Designing a minibinder against MraZ

A lone tryptophan, set in a loop, stands out on the surface of interest in MraZ, a transcriptional regulator from a Clostridiales bacterium. Around it, helices, strands and loops supply a mix of leucines, aromatic rings and charged groups.

The target sequence, which may be one domain of the protein: MDNSENNNSVNNAVTPENNGEKRAKRFIGSFNHGLDSKGRLVIPQGFREKLGETFCIAPSFDFQSVAIYPTEKWEERNETYERLGKLNPALNRYLEQFYALSFDEQTCDAQGRVLLPANIRQKILHDEKEMEITGANDHVRIAAVSSSGDIWNRFKDELPQLLEMIAGLETQKE

The starting binder, 78 residues long: SDDDEEYSDFDIRVGYYMIKVLEWRISGQDEFTKEEAKEILDFFKLVVEKKKKKDEEKYKEEIEMLNELIKSLEEALQ

Predicted structure:
């Protein structure tokens, strides 16, 4: 009999109260859909149900894809980013750019479509029309199909450009 | 000190890598290769060393967070 442990054998899980909600909602799976002429994207039904009535649309932290968070998860991440900004004040201008492309209190329409804001479509999705919609555990990820690639290589190549975008710190210093 | 101001890009890079590793640990979506994890791990160890030499008490919370992320990366490299 092998070691078929399904986790780290650590019972650190904070169980929800004894109500009907037994575990955290998870986003799993991958789907492809196109944007319509107005910039709306059909969200798979399973994802819509987990997002709830309202949600937040934001860039991913590397600005290479779009993230859709349930409102509660969005609020949790904001607390984390605030703490990081206190630990590393140089990040505050980066976080300003991040929040400038973030849109809370978003909803799906009756056909299950979400309107992606125009600056998100232009700056993050580069006006591409074919989207990969992926479950990323606690949020939905939307990326242009054409932008698939080695995430690490893009990360290393784009960090200098990201620093330049934030480089108001160097310009402000001078 | 005056030298701290010349390392502002360094501080941004530290913060950006901390965010990336935190997001990886929380979401599990963007897995690192062993090579990528090793590069970040080495960078974090360098940052911890520099912060300790400069003023360990002042940077205590940052050092503690970096050490937690280092542990997470080391576990992934096993």
């Amino acid at each position: 009999m092998d070691n078929s442990e399904n986790n780290n054998s650590v019972n650190n899980a904070v169980t929800p109260e004894n109500n009907g909600e037994k575990r955290a909602k998870r986003f799993i799976g991958s789907f492809n859909h196109g944007l319509d002429s107005k910039g709306r994207l059909v969200i798979p039904q399973g994802f819509r149900e987990k997002l709830g009535e309202t949600f937040c649309i934001a860039p991913s932290f590397d600005f290479q894809s779009v993230a859709i968070y349930p409102t509660e998860k969005w609020e949790e991440r904001n607390e984390t980013y605030e703490r990081l900004g206190k630990l590393n004040p140089a990040l505050n201008r980066y976080l300003e750019q991040f929040y400038a492309l973030s849109f809370d209190e978003q909803t799906c329409d009756a056909q299950g479509r979400v309107l992606l804001p125009a600056n998100i479509r232009q700056k993050i999705l580069h006006d591409e029309k074919e989207m990969e919609i992926t479950g990323a555990n606690d949020h939905v990820r939307i990326a242009a199909v054409s932008s698939s690639g080695d995430i690490w290589n893009r990360f290393k190549d784009e960090l200098p450009q990201l620093l330049e975008m934030i480089a108001g710190l160097e310009t402000q210093k001078e | 000190s005056d030298d701290d101001e010349e390392y502002s890009d360094f501080d941004i890079r530290v913060g950006y890598y901390m965010i990336k590793v935190l997001e990886w640990r929380i979401s599990g979506q963007d897995e690192f290769t062993k090579e990528e994890a090793k590069e970040i791990l080495d960078f974090f160890k360098l940052v911890v060393e520099k912060k300790k030499k400069k003023d360990e008490e002042k940077y205590k919370e940052e050092i503690e967070m970096l050490n937690e992320l280092i542990k997470s990366l080391e576990e992934a490299l096993q």

All structures here are models, and every effect on binding is computed from them rather than measured. Each mutant is built on the working design, meaning the best so far, and compared with it.

The first mutant is Glu23Met + Glu36Trp, replacing acids in the binder's first and second helices with hydrophobic side chains. The starting design has no reliable placement on the target, so neither glutamate has a known partner. Predicted affinity falls. The mutant cannot be placed reliably either, and the loss cannot be assigned to one change.

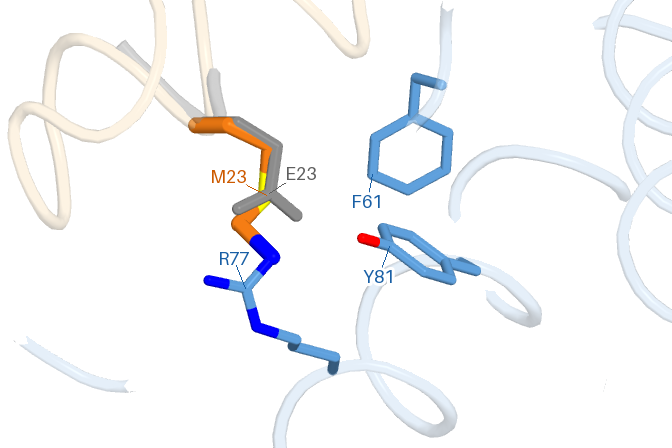
Glu23Met near target Phe61, Arg77 and Tyr81, with the old binder overlaid on the new pose; in close-ups the old side chain is gray, the new one orange and target residues blue. In every panel, a dashed line is a polar contact in that particular model; a bond that most other predictions lack is treated as absent in the text.

Gly15Met adds a long side chain in the first helix, where the glycine has no established contacts. This is a poorer predicted binder. Its docking stays uncertain, so there are no contacts to explain why.

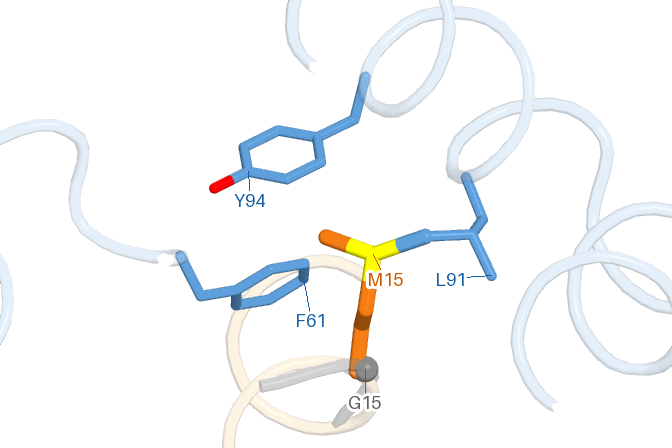
Gly15Met, overlaid, with target Phe61, Leu91 and Tyr94.

Glu36Asp shortens the unplaced second-helix acid by one carbon. Predicted affinity is essentially unchanged, and the starting design stays. The aspartate finds no lasting partner on the target, which suggests that the acid's length matters little at this stage.

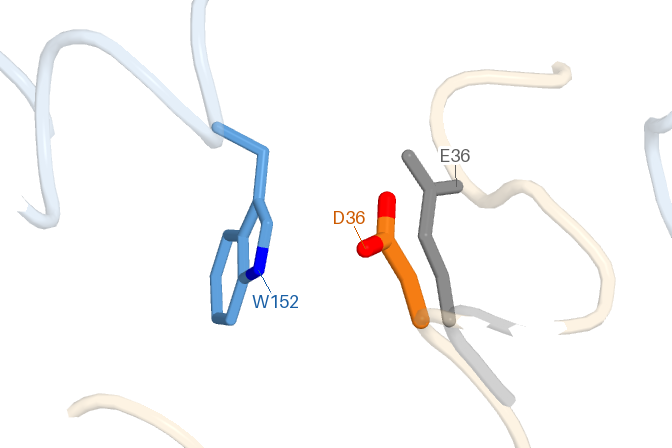
Glu36Asp, overlaid, with target Trp152.

Glu23Arg reverses the charge of the first-helix glutamate, whose partners are still unknown. Predicted affinity drops, and the pose remains unresolved. Both mutants lacking this acid fare worse, so it may be useful, although the earlier one carries a second change.

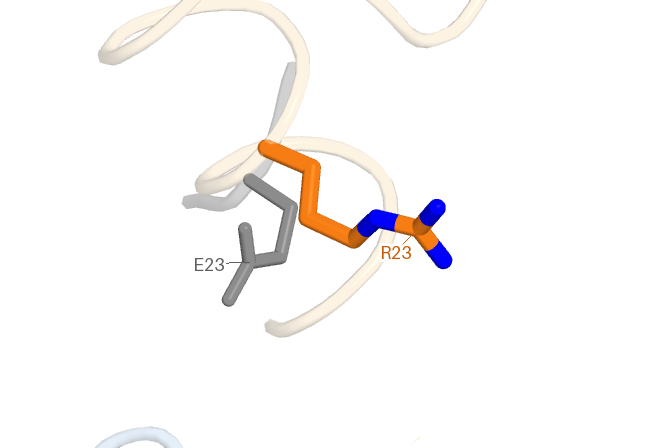
Glu23Arg, overlaid, with no target residue close enough to draw.

Ser27Pro puts a rigid ring at the end of the first helix, replacing a serine with no assigned contacts. The prediction comes out about level. Proline often disrupts helices, but with the binder still unplaced this says little about what the position tolerates.

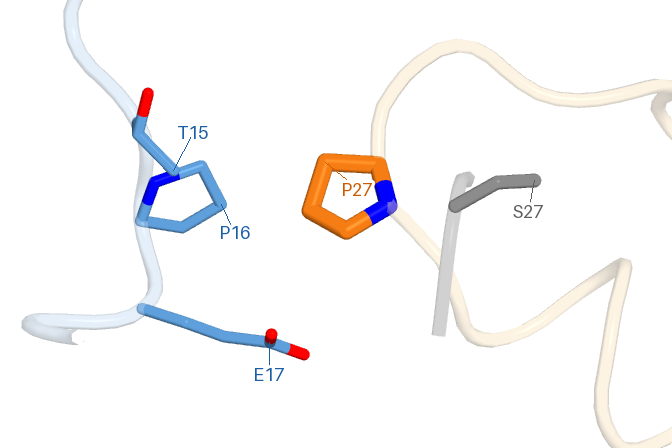
Ser27Pro, overlaid, with target Thr15, Pro16 and Glu17.

Ile19Asp trades a first-helix hydrophobic residue, also without defined partners, for a short acid. The result is a poorer predicted binder. No dependable pose emerges, though aspartate is costly to bury and unfavorable in mid-helix, and either could contribute.

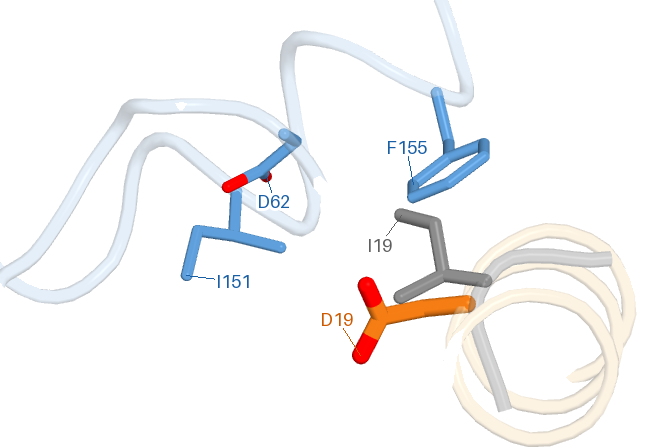
Ile19Asp, overlaid, with target Asp62, Ile151 and Phe155.

Arg13Leu removes a positive charge from the first helix, where the arginine's contacts are undetermined. Predicted affinity holds roughly steady. The leucine does not settle the docking, and the change is not kept.

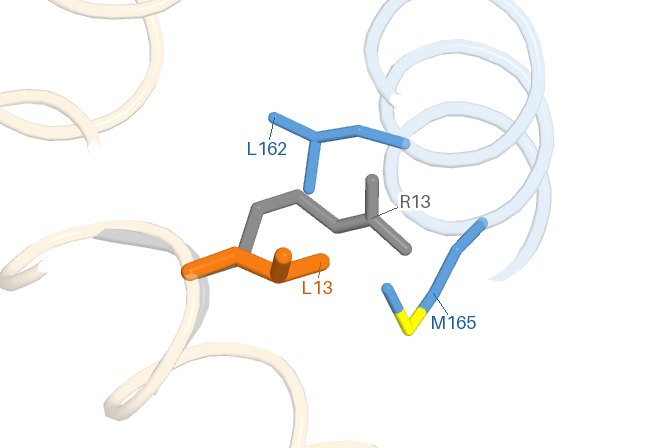
Arg13Leu, overlaid, with target Leu162 and Met165.

Asp9Ser neutralizes an acid near the start of that helix, again with no known partner. It makes no real difference to predicted binding. The placement is as uncertain as before, and the starting sequence remains the working design.

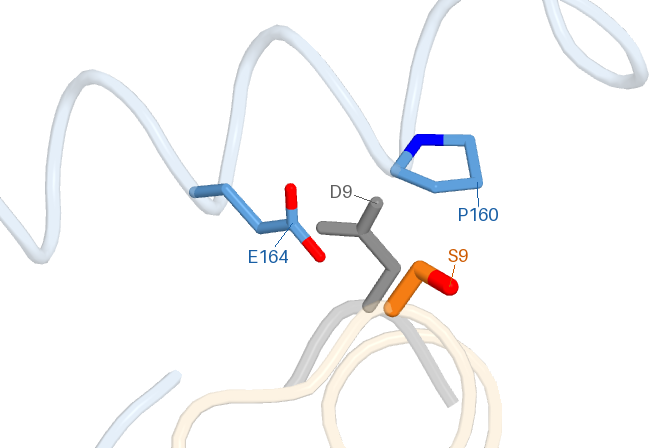
Asp9Ser, overlaid, with target Pro160 and Glu164.

Lys20Leu + Thr33Ser combines a hydrophobic replacement in the first helix with a small trim in the following loop. Neither old residue has contacts that can be trusted. Predicted affinity rises, and the pair becomes the working design. There is now a credible pose, with binder Leu20 resting against target Phe155 and binder Ser33 grazing target Asn12, Ala13 and Val14. Leucine plausibly suits an aromatic neighbor better than a charged lysine does, but the changes arrive together and neither can claim the gain alone.

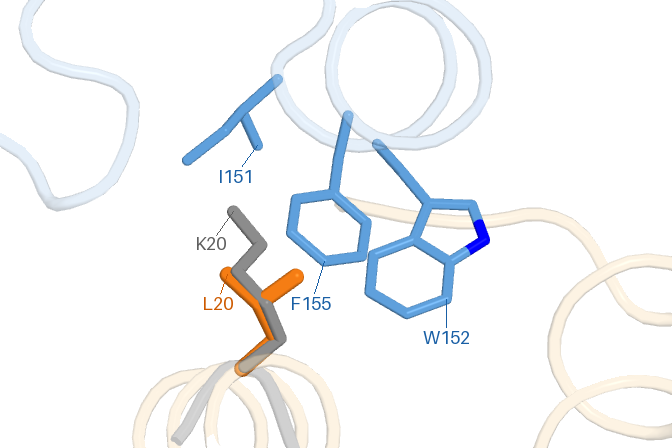
Lys20Leu, overlaid, with target Ile151, Trp152 and Phe155.

Ile26Met changes a residue late in the first helix that only brushes target Asn19, Arg77, Asn137 and Asp138. This is a better predicted binder, and it is carried forward. The methionine lies against Glu76, Arg77 and Thr80 on a target helix. Although these are polar residues, their side chains contain carbon surfaces, which a flexible, unbranched methionine probably reaches more easily than isoleucine.

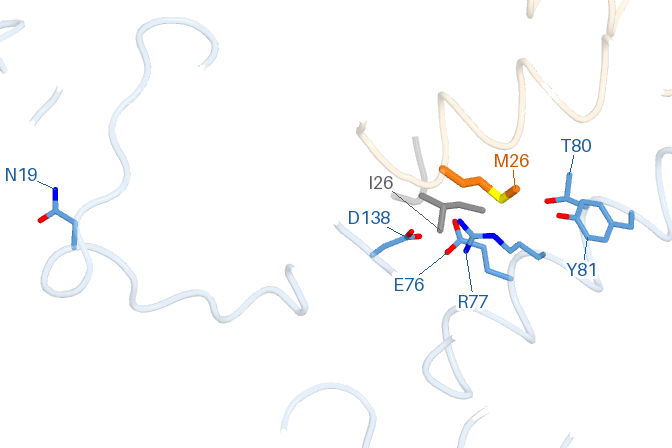
Ile26Met with target Asn19, Glu76, Arg77, Thr80, Tyr81 and Asp138.

Asp11Met replaces a first-helix residue whose backbone hydrogen-bonds to target Asn88. Predicted affinity falls. The methionine meets target Pro89 and Ala90 instead, and the binder shifts. Binder Ile12, Val14 and Tyr17 pick up contacts with target Arg93, Ala90 and Leu159, respectively, while binder Ile19, Leu22 and Met26 come away from target Leu84, Thr80 and Glu76. The new packing near one end of the helix apparently fails to repay what is lost along the rest.

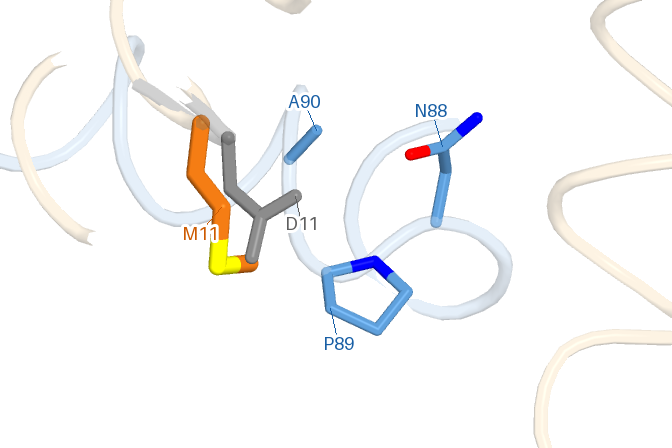
Asp11Met with target Asn88, Pro89 and Ala90.

Leu20Met revisits the binder leucine, which in the working design sits against target Trp152 and Phe155. Predicted affinity goes up, so methionine stays. It keeps Phe155 and exchanges Trp152 for Phe61. Binder Ile19 also gains target Tyr94 and binder Glu23 gains target Phe61, while binder Leu22 and Met65 lose target Leu84. Methionine's sulfur and flexible chain suit aromatic rings, and reaching both phenylalanines may seat the helix better.

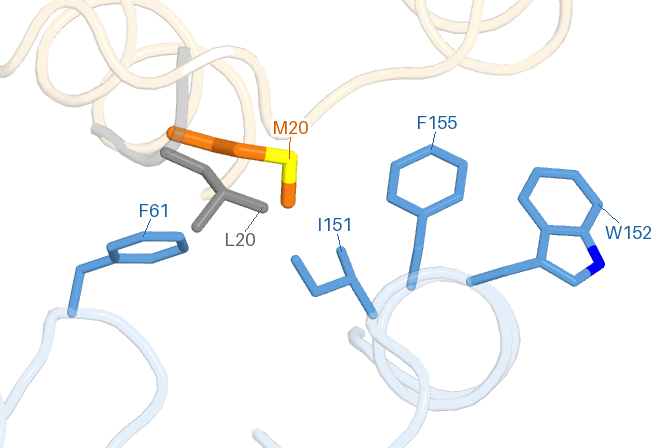
Leu20Met with target Phe61, Ile151, Trp152 and Phe155.

Ile12Phe enlarges a first-helix residue that makes only glancing contact with target Ala90 and Leu91. The mutant is a better predicted binder and becomes the working design. The ring presses against both residues and reaches target Tyr94. Binder Leu22 and Met65 regain target Leu84, though binder Tyr7 leaves Ala90. The likely explanation is that phenylalanine fills hydrophobic space that isoleucine leaves open.

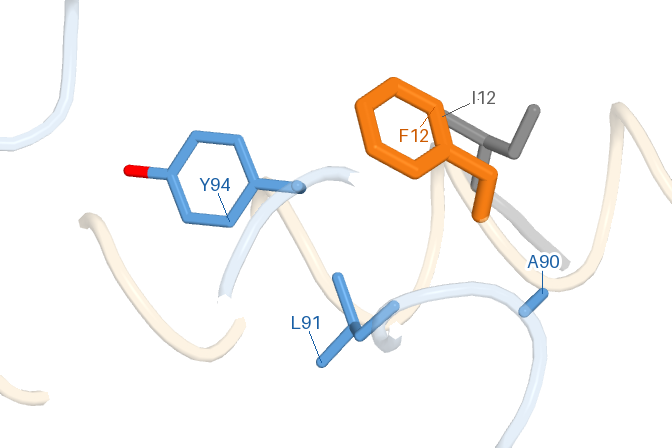
Ile12Phe, overlaid, with target Ala90, Leu91 and Tyr94.

Glu61Arg reverses a charge in the binder's third helix, where the glutamate lies against target Leu87. Predicted affinity falls sharply. Arginine hardly reaches that leucine, and the pose moves, separating binder Asp11 from target Asn88, binder Phe12 from target Leu91, and binder Tyr17 from the backbone of target Leu159. The glutamate has no salt bridge to the target to lose, so the damage seems tied to this wider displacement, whose cause the contacts do not reveal.

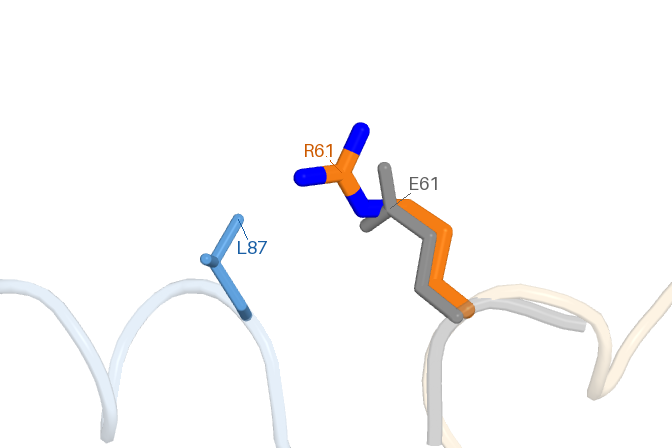
Glu61Arg, overlaid, with target Leu87.

Asp9Lys puts a long, positive side chain on the first helix in place of an aspartate with no persistent target contact. This is a much poorer predicted binder. The lysine reaches target Ala167 and the pose shifts. Binder Phe12 leaves target Leu91 for Leu163 and Ile166, binder Phe10 loses Ile166, and binder Asp11 exchanges its bond to target Asn88 for contact with Ala90. Serine here was neutral, albeit in the undocked starting design, so adding lysine may matter more than removing the acid. A positive charge is also generally unfavorable at the start of a helix.

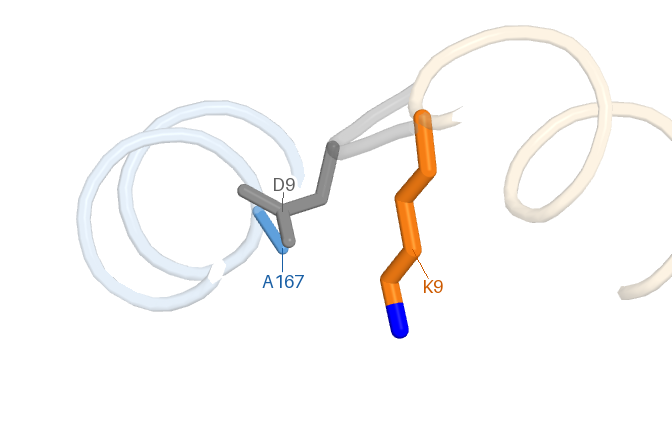
Asp9Lys with target Ala167.

Tyr16Asn shrinks a first-helix aromatic residue that nestles against target Phe61 and Tyr94. Predicted affinity declines. Asparagine only skims target Leu91 and Tyr94, and binder Ile19 loses Tyr94 too. Binder Tyr17 gives up target Leu159 for a hydrogen bond to Glu158, while binder Tyr7 and Met20 gain target Ala90 and Ile151. A small polar group probably cannot replace a broad ring in this aromatic patch.

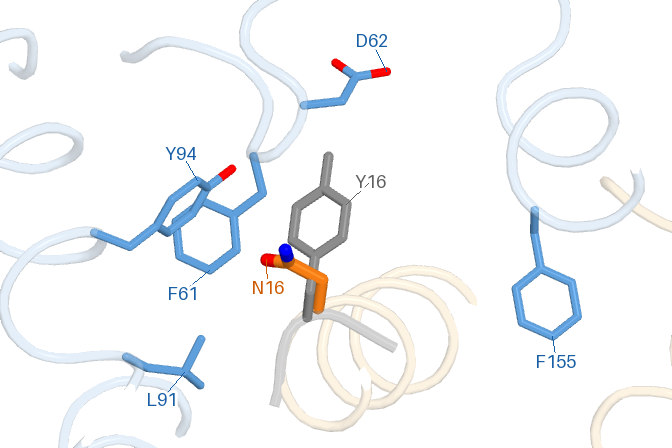
Tyr16Asn with target Phe61, Asp62, Leu91, Tyr94 and Phe155.

Met65Tyr changes a third-helix residue lying across target Arg83, Leu84 and Leu87. Predicted affinity rises, and the tyrosine is kept. It touches the same residues, perhaps covering them more fully with its flat ring. Elsewhere, binder Phe32 gains target Phe155, binder Phe10 loses target Ile166, and binder Arg13 loses both a salt bridge to target Glu158 and contact with Leu162. With such mixed rearrangements, the reason for the gain is uncertain.

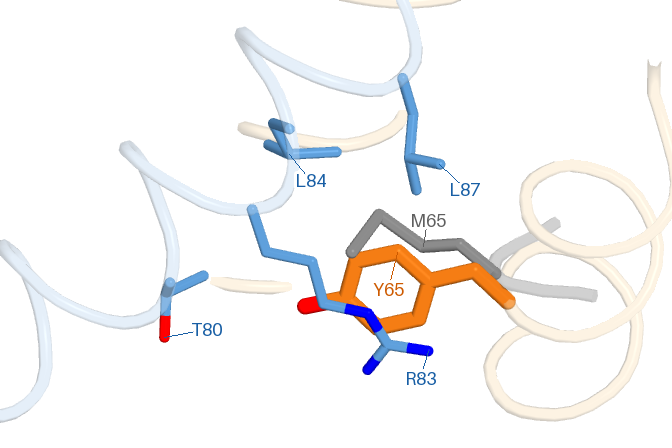
Met65Tyr with target Thr80, Arg83, Leu84 and Leu87.

That mutant is the best overall. It carries Ile12Phe + Lys20Met + Ile26Met + Thr33Ser + Met65Tyr and is a far better predicted binder than the start, with a confidently modelled interface.

The final sequence: SDDDEEYSDFDFRVGYYMIMVLEWRMSGQDEFSKEEAKEILDFFKLVVEKKKKKDEEKYKEEIEYLNELIKSLEEALQ

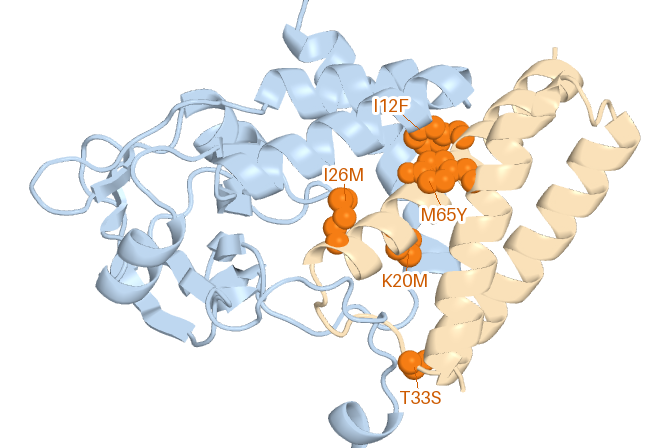
The final complex, with the target pale blue, the binder pale orange and side chains that differ from the start as orange spheres.

The predictions favor a long, mostly hydrophobic face on the binder's first helix. Position 12 suits a large ring, which in the final model touches target Ala90, Leu91, Tyr94, Leu159, Leu162, Leu163 and Ile166. Binder Tyr16 and Ile19 continue that face over target Phe61 and Tyr94. Flexible methionines are favored at position 20, against target Phe61 and Phe155, and at position 26, against target Glu76, Arg77 and Thr80. On the third helix, an aromatic residue at position 65 covers target Arg83, Leu84 and Leu87.

Polar contacts accompany this packing. Binder Glu23 forms a salt bridge with target Arg77 and a hydrogen bond with Tyr81, which may explain why replacing it fares poorly. Binder Glu68 pairs with target Arg83, and the backbones of binder Phe32 and Lys34 bond to those of target Val14 and Asn12, though no mutant tests these positions.

The predictions favor keeping the acids at binder positions 11, 23 and 61, and they disfavor small polar residues at 16 and 19, methionine at 15, and especially lysine at 9 or arginine at 61. Extra contacts are worth little in these models when they pull the first helix away from target Leu84 or Leu91.